Edits to an antibody Fv against the putative ribosomal N-acetyltransferase YdaF

The binder covers a helix, a neighboring strand and the connecting loop of YdaF from Actinomycetes, a surface that mixes hydrophobic and charged side chains. All structures and outcomes here are model predictions, and experiments might show otherwise.

Target sequence: MTRASRKLIDWAFGVRGMHRVEWLASSANKRSVAVAERLGMTREGVLREAYPYRGKRHDEEIWAVLAPEWRKRQG

Starting Fv: VH: QVQLVQSGAEVKKPGASVKVSCKASGYSFTYSLVHWVRQAPGQRLEWMGDIFTDIGYTGYNQKFKGRVTITRDTSASTAYMELSSLRSEDTAVYYCAREEPPPRESWGQGTLVTVSS VL: DIVMTQSPLSLPVTPGEPASISCRSRQSYPPGLRINDKAWYLQKPGQSPQLLIYKVSDRASGVPDRFSGSGSGTDFTLKISRVEAEDVGVYYCFQMQVLRVTFGGGTKLEIK

Backbone model:
Amino acid sequence: MTRASRKLIDWAFGVRGMHRVEWLASSANKRSVAVAERLGMTREGVLREAYPYRGKRHDEEIWAVLAPEWRKRQG
Amino acid sequence: QVQLVQSGAEVKKPGASVKVSCKASGYSFTYSLVHWVRQAPGQRLEWMGDIFTDIGYTGYNQKFKGRVTITRDTSASTAYMELSSLRSEDTAVYYCAREEPPPRESWGQGTLVTVSS
Amino acid sequence: DIVMTQSPLSLPVTPGEPASISCRSRQSYPPGLRINDKAWYLQKPGQSPQLLIYKVSDRASGVPDRFSGSGSGTDFTLKISRVEAEDVGVYYCFQMQVLRVTFGGGTKLEIK
Repeated sequence: MTRASRKLIDWAFGVRGMHRVEWLASSANKRSVAVAERLGMTREGVLREAYPYRGKRHDEEIWAVLAPEWRKRQG
Repeated sequence: QVQLVQSGAEVKKPGASVKVSCKASGYSFTYSLVHWVRQAPGQRLEWMGDIFTDIGYTGYNQKFKGRVTITRDTSASTAYMELSSLRSEDTAVYYCAREEPPPRESWGQGTLVTVSS
Repeated sequence: DIVMTQSPLSLPVTPGEPASISCRSRQSYPPGLRINDKAWYLQKPGQSPQLLIYKVSDRASGVPDRFSGSGSGTDFTLKISRVEAEDVGVYYCFQMQVLRVTFGGGTKLEIK
């Protein structure tokens, strides 16, 4: 998961020229949140009850990394 | 100039499978995101799935998950989409498209798959 | 899942007049990586789709400057400053999350 995501983020910044890449995770999904942390992303917010799933609504965390931050991490 | 050349039209019976190929020419196939999109007669474009050619990692539209398999052969610069358990509503033109370095994107010419008894 | 809503669905235009097509993403995206690359495609009759605009506002190679894109957040717009006969076709908005793509429902542009 983390290795594949790192390659895709490299592609997004290096090939597509994006400035910002995001990671969305339910607050309850600790494995997914941990991926965002291992990728060096910053949590920018919690969207309360924003993610409907199987008849319930869950909080959703928005994590992000910017192209300059990502380049520093590689260098 | 980069081109995506797809395999030819196919006629299939319900319950069969089809595998469409998409060969890239012009430069390196690896390190790209290749999408598969279909269009039934008179209908809108419908995304089926994609593959990141570097590591072979795939994403699928859940509508097709379980019936669609997307693969690549980097030595042949070719992506493949296989759709199983065909039904008449799978009659469509199937496209591959490649995300290129900006500002370009390449689309294949389309492959008509007809499913009839 | 992500739903992309385009409007209008049909757009008859007098040649030389401006046109505007809007797109809105209506739902939270699935968990995971999101690149949020937003684009516009034109499918002319009998042809494969062609890229017009990517990254919201960047024109693809060979696309005339009468085409422009704009937007923020969940909403983005394609504008044609002066419609020409060659612009007929179906316009699709497009959004890419990593390993997931969503097209809008299409806007058929035609000459009155």

Binder residues carry HC (heavy chain) or LC (light chain), and unprefixed residues belong to the target. Numbering is sequential along each chain rather than by an antibody scheme. Each step edits the parent, the best design so far.

The first step evaluates LC Y54E, at a framework tyrosine that grazes Arg16. The resulting binder is predicted to be about as tight as the parent. The glutamate forms a salt bridge with Arg16, and LC Lys55 gains a hydrogen bond to that residue's backbone. Arg16 already pairs with HC Glu99 and LC Asp37, so another acid may add little. The edit is dropped.

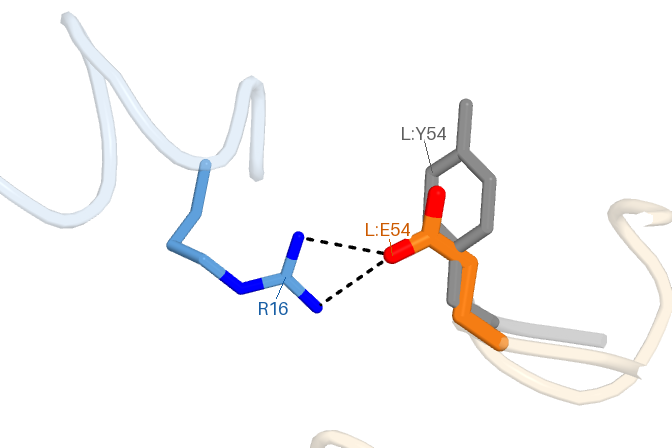
LC Y54E beside Arg16, with the old side chain gray, the new one orange and the target blue. Each close-up shows one of several predicted models, with close polar atoms joined by dashes; the text counts only contacts that most of the models share.

LC G32W replaces a CDR-L1 glycine that shares a backbone hydrogen bond with Leu24. As modeled, it appears to impair binding. The tryptophan keeps that bond and packs on Trp23, but LC Tyr29 loses contact with Leu24, suggesting that the bulk disturbs the loop's fit along the strand. The glycine stays.

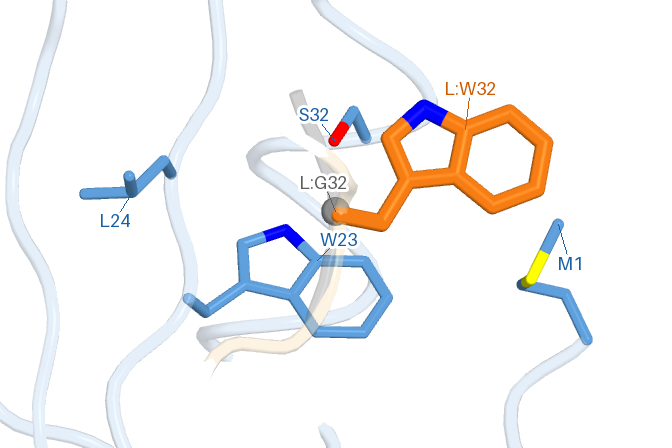
LC G32W with Met1, Trp23, Leu24 and Ser32.

HC D54L removes a CDR-H2 aspartate that forms a salt bridge with Lys7. The change is predicted to be roughly neutral for binding. Leucine packs against the lysine instead, and this nonpolar contact may offset the lost charge pair. The parent is retained.

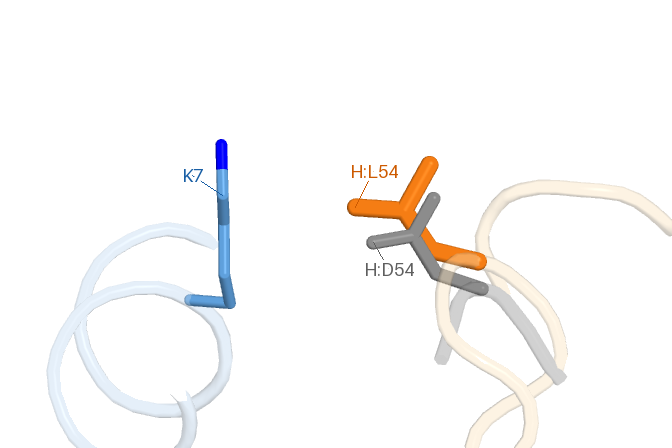
HC D54L next to Lys7.

In CDR-L2, LC K55N alters a lysine that hydrogen-bonds to the Gly17 backbone and rests on Met18. The computed outcome leaves the complex essentially unchanged. The shorter asparagine only brushes Gly17, Met18 and His19, while LC Leu33 gains contact with Ser5. The lysine's contacts seem dispensable, but the edit is not adopted.

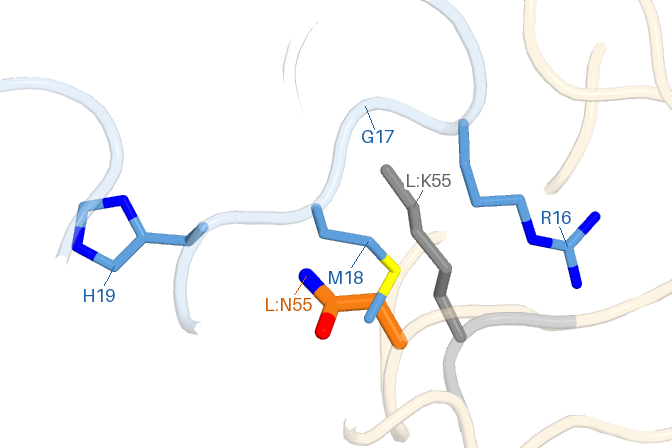
LC K55N with Arg16, Gly17, Met18 and His19.

HC Y57W enlarges a CDR-H2 tyrosine that lightly touches Met1, Ala4 and Leu8. It yields a binder expected to grip the target about as firmly as the parent does. Tryptophan packs on all three residues, and the contacts do not explain why this brings no benefit. The tyrosine remains.

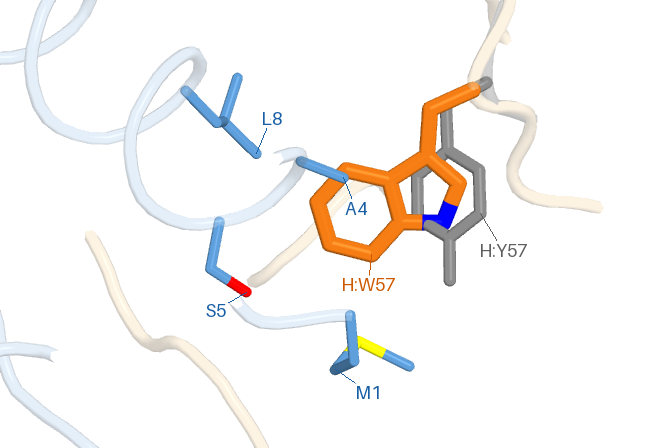
HC Y57W with Met1, Ala4, Ser5 and Leu8.

HC P101F changes a CDR-H3 proline that just reaches Val15. Bearing this substitution, the Fv is predicted to bind with much the same strength. The ring packs on Val15, perhaps too near the edge of the interface to matter, and the edit is set aside.

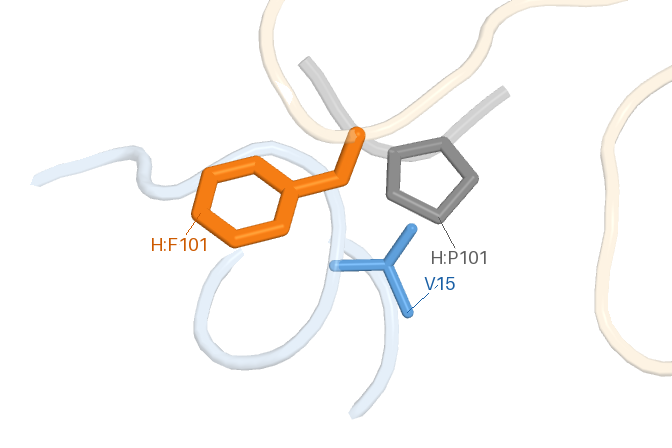
HC P101F beside Val15.

The next step evaluates LC I35N, at a CDR-L1 isoleucine lying against Trp11, Ala12 and Met18. The result is predicted to be a far looser binder than the parent. No reliable bound arrangement emerges, so new contacts cannot be described. A polar amide probably cannot replace a branched hydrocarbon among these nonpolar side chains. The isoleucine is kept.

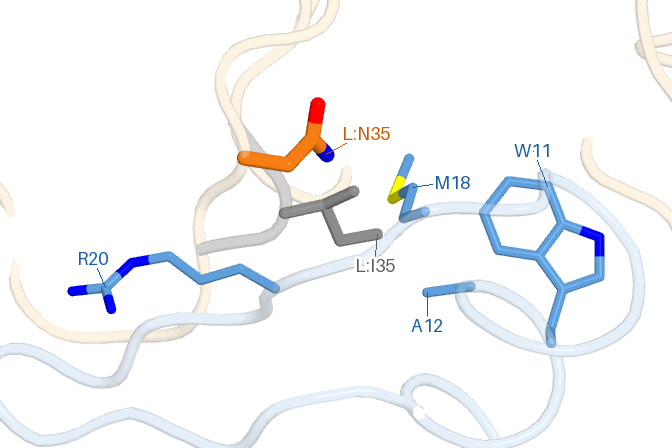
LC I35N with Trp11, Ala12, Met18 and Arg20.

HC L33F replaces a CDR-H1 leucine that packs on Trp11. In the model, it appears to enhance binding. Phenylalanine holds Trp11 and also reaches Leu8, although LC Ile35 loses contact with Ala12. The larger ring likely covers the hydrophobic face of the helix more fully. This design becomes the parent.

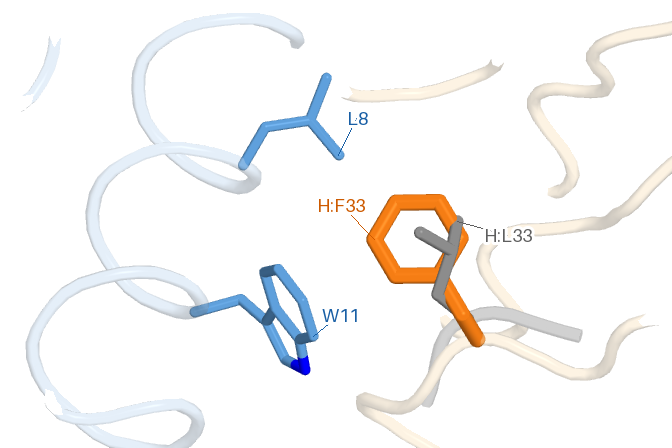
HC L33F with Leu8 and Trp11.

HC P102E puts an acid in place of a CDR-H3 proline that rests on Arg16. The change is computed to be about neutral for binding. The glutamate makes no lasting contact with the target despite the nearby positive charge, so the proline's packing seems to contribute little. The parent stands.

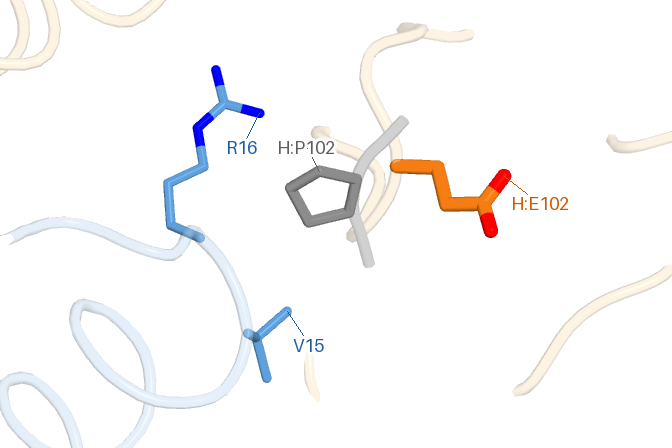
HC P102E near Val15 and Arg16.

LC P30S changes a CDR-L1 proline that makes only glancing contact with Leu24. The edit is predicted to stabilize the complex. Serine is just as marginal a contact, but LC Tyr29 now hydrogen-bonds to the Ser26 backbone and packs on Glu60, and LC Asp37 packs on Arg16. Removing proline's backbone constraint may let the loop settle more favorably. The edit joins HC L33F in the parent.

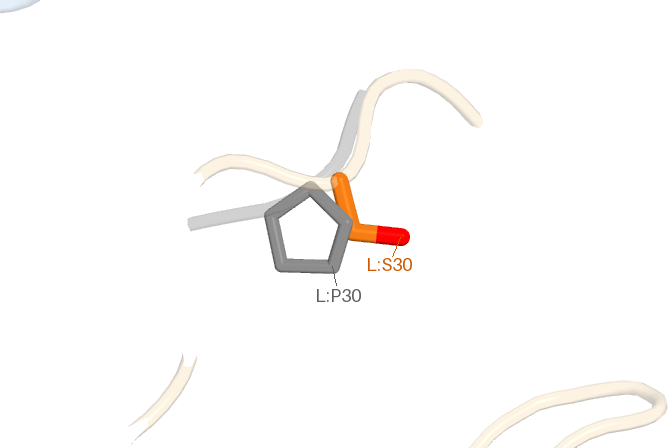
LC P30S, with no target residue close enough to be drawn.

LC N36Y replaces a CDR-L1 asparagine that hydrogen-bonds to Glu22. It yields a binder expected to grip the target less firmly than the parent does. Tyrosine only skims Met18 and Glu22. LC Ile35 shifts from Trp11 to Leu8, LC Tyr29 loses its bond to Ser26, and LC Asp37 stops packing on Arg16. These scattered changes suggest that the ring displaces the loop, and the edit is discarded.

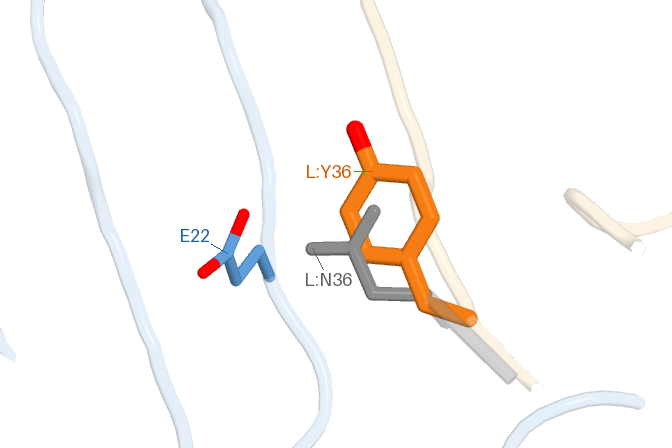
LC N36Y next to Glu22.

LC M96L alters a CDR-L3 methionine that lies on Trp11. With this substitution, predicted binding strength is about unchanged. Leucine makes only faint contact with Trp11 and Arg16, HC Glu99 stops packing on Arg16, and LC Asn36 loses its bond to Glu22. These contacts appear to be minor, and the parent is retained.

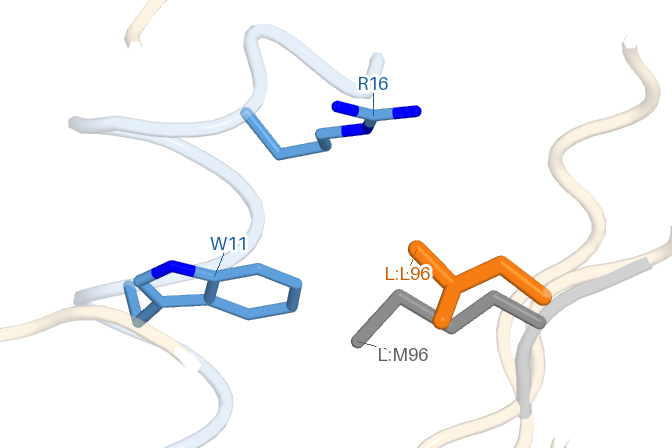
LC M96L with Trp11 and Arg16.

Also in CDR-L3, LC V98F enlarges a valine that packs on Leu8. The resulting Fv is predicted to be a tighter binder than the parent. Phenylalanine spans Leu8, Trp11 and Ala12, and HC Asp54 adds packing on Lys7. Broader coverage of the helix apparently outweighs the loss of contacts between HC Tyr31 and Val15, LC Ile35 and Trp11, and LC Asn36 and Glu22. The edit is carried forward.

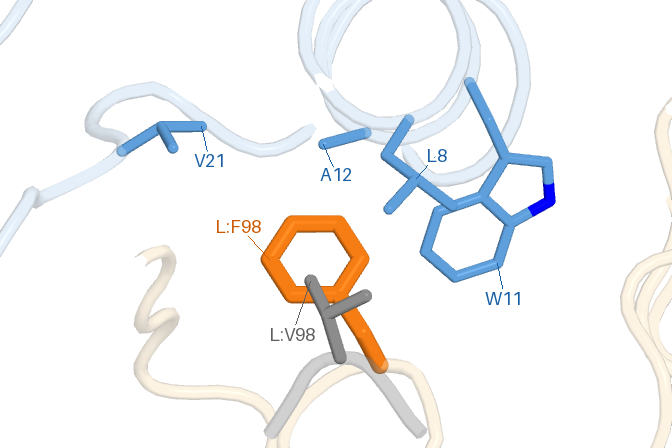
LC V98F with Leu8, Trp11, Ala12 and Val21.

HC P102G returns to the proline resting on Arg16. As modeled, it leaves binding largely unaffected. Glycine merely grazes Val15, which, like the glutamate result, suggests that this position bears little of the interface. The proline stays.

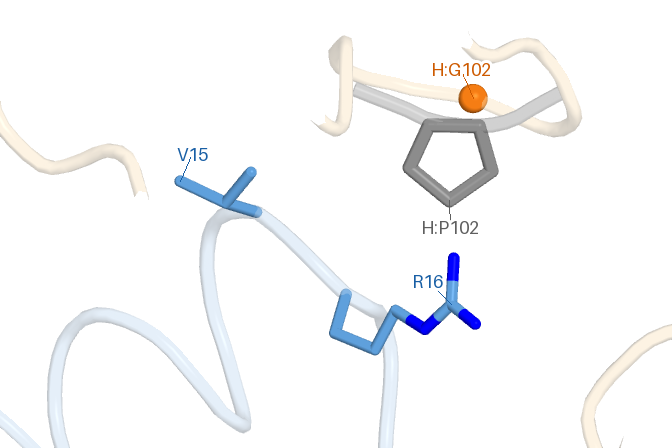
HC P102G near Val15 and Arg16.

LC L33P replaces a CDR-L1 leucine that contacts Ser5, Leu8, Ile9 and Trp23. The change is predicted to hurt binding. Proline keeps only Trp23, and new packing of HC Tyr31 on Val15 and LC Ile35 on Met18 does not compensate. Leucine's reach is probably needed to fill the space between helix and strand. The edit is rejected.

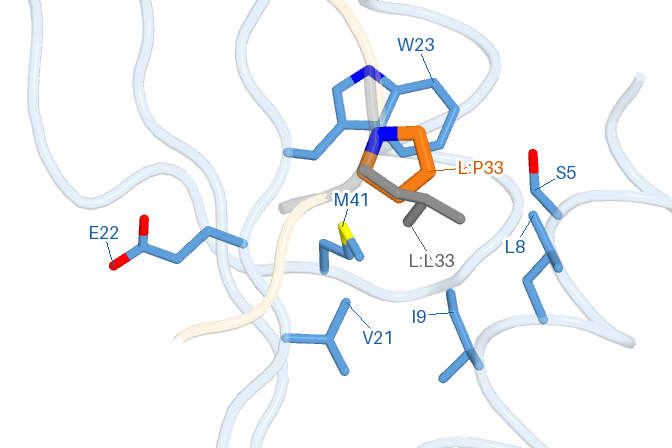
LC L33P with Ser5, Leu8, Ile9, Val21, Glu22, Trp23 and Met41.

The best design carries HC L33F and LC P30S/V98F. It is predicted to bind far better than the starting Fv, with a confidently modeled interface.

Final Fv: VH: QVQLVQSGAEVKKPGASVKVSCKASGYSFTYSFVHWVRQAPGQRLEWMGDIFTDIGYTGYNQKFKGRVTITRDTSASTAYMELSSLRSEDTAVYYCAREEPPPRESWGQGTLVTVSS VL: DIVMTQSPLSLPVTPGEPASISCRSRQSYSPGLRINDKAWYLQKPGQSPQLLIYKVSDRASGVPDRFSGSGSGTDFTLKISRVEAEDVGVYYCFQMQFLRVTFGGGTKLEIK

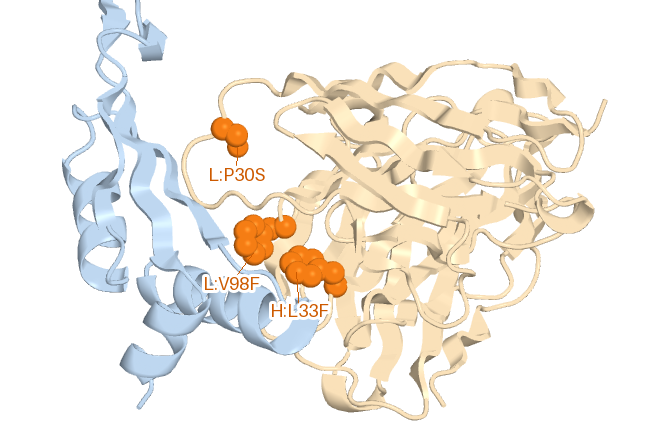
The final complex, with the target pale blue, the binder pale orange and side chains that differ from the start as orange spheres.

The predictions favor hydrophobic coverage of the helix around Leu8, Trp11 and Ala12, with phenylalanines at HC 33 and LC 98 joining HC Phe52. Between helix and strand, they favor aliphatic side chains at LC 33 and LC 35. CDR-L1 also follows the strand through backbone hydrogen bonds from LC Gly32 to Leu24 and from LC Arg34 to Glu22, with a salt bridge in the latter pair. In this loop, glycine suits LC 32, asparagine suits LC 36, and serine is preferred over proline at LC 30.

The edits to avoid, by these predictions, are a polar residue at LC 35 above all, proline at LC 33, and bulky aromatics at LC 32 or LC 36. An extra acid near Arg16, or larger rings at HC 57 and HC 101, offers no clear computed gain.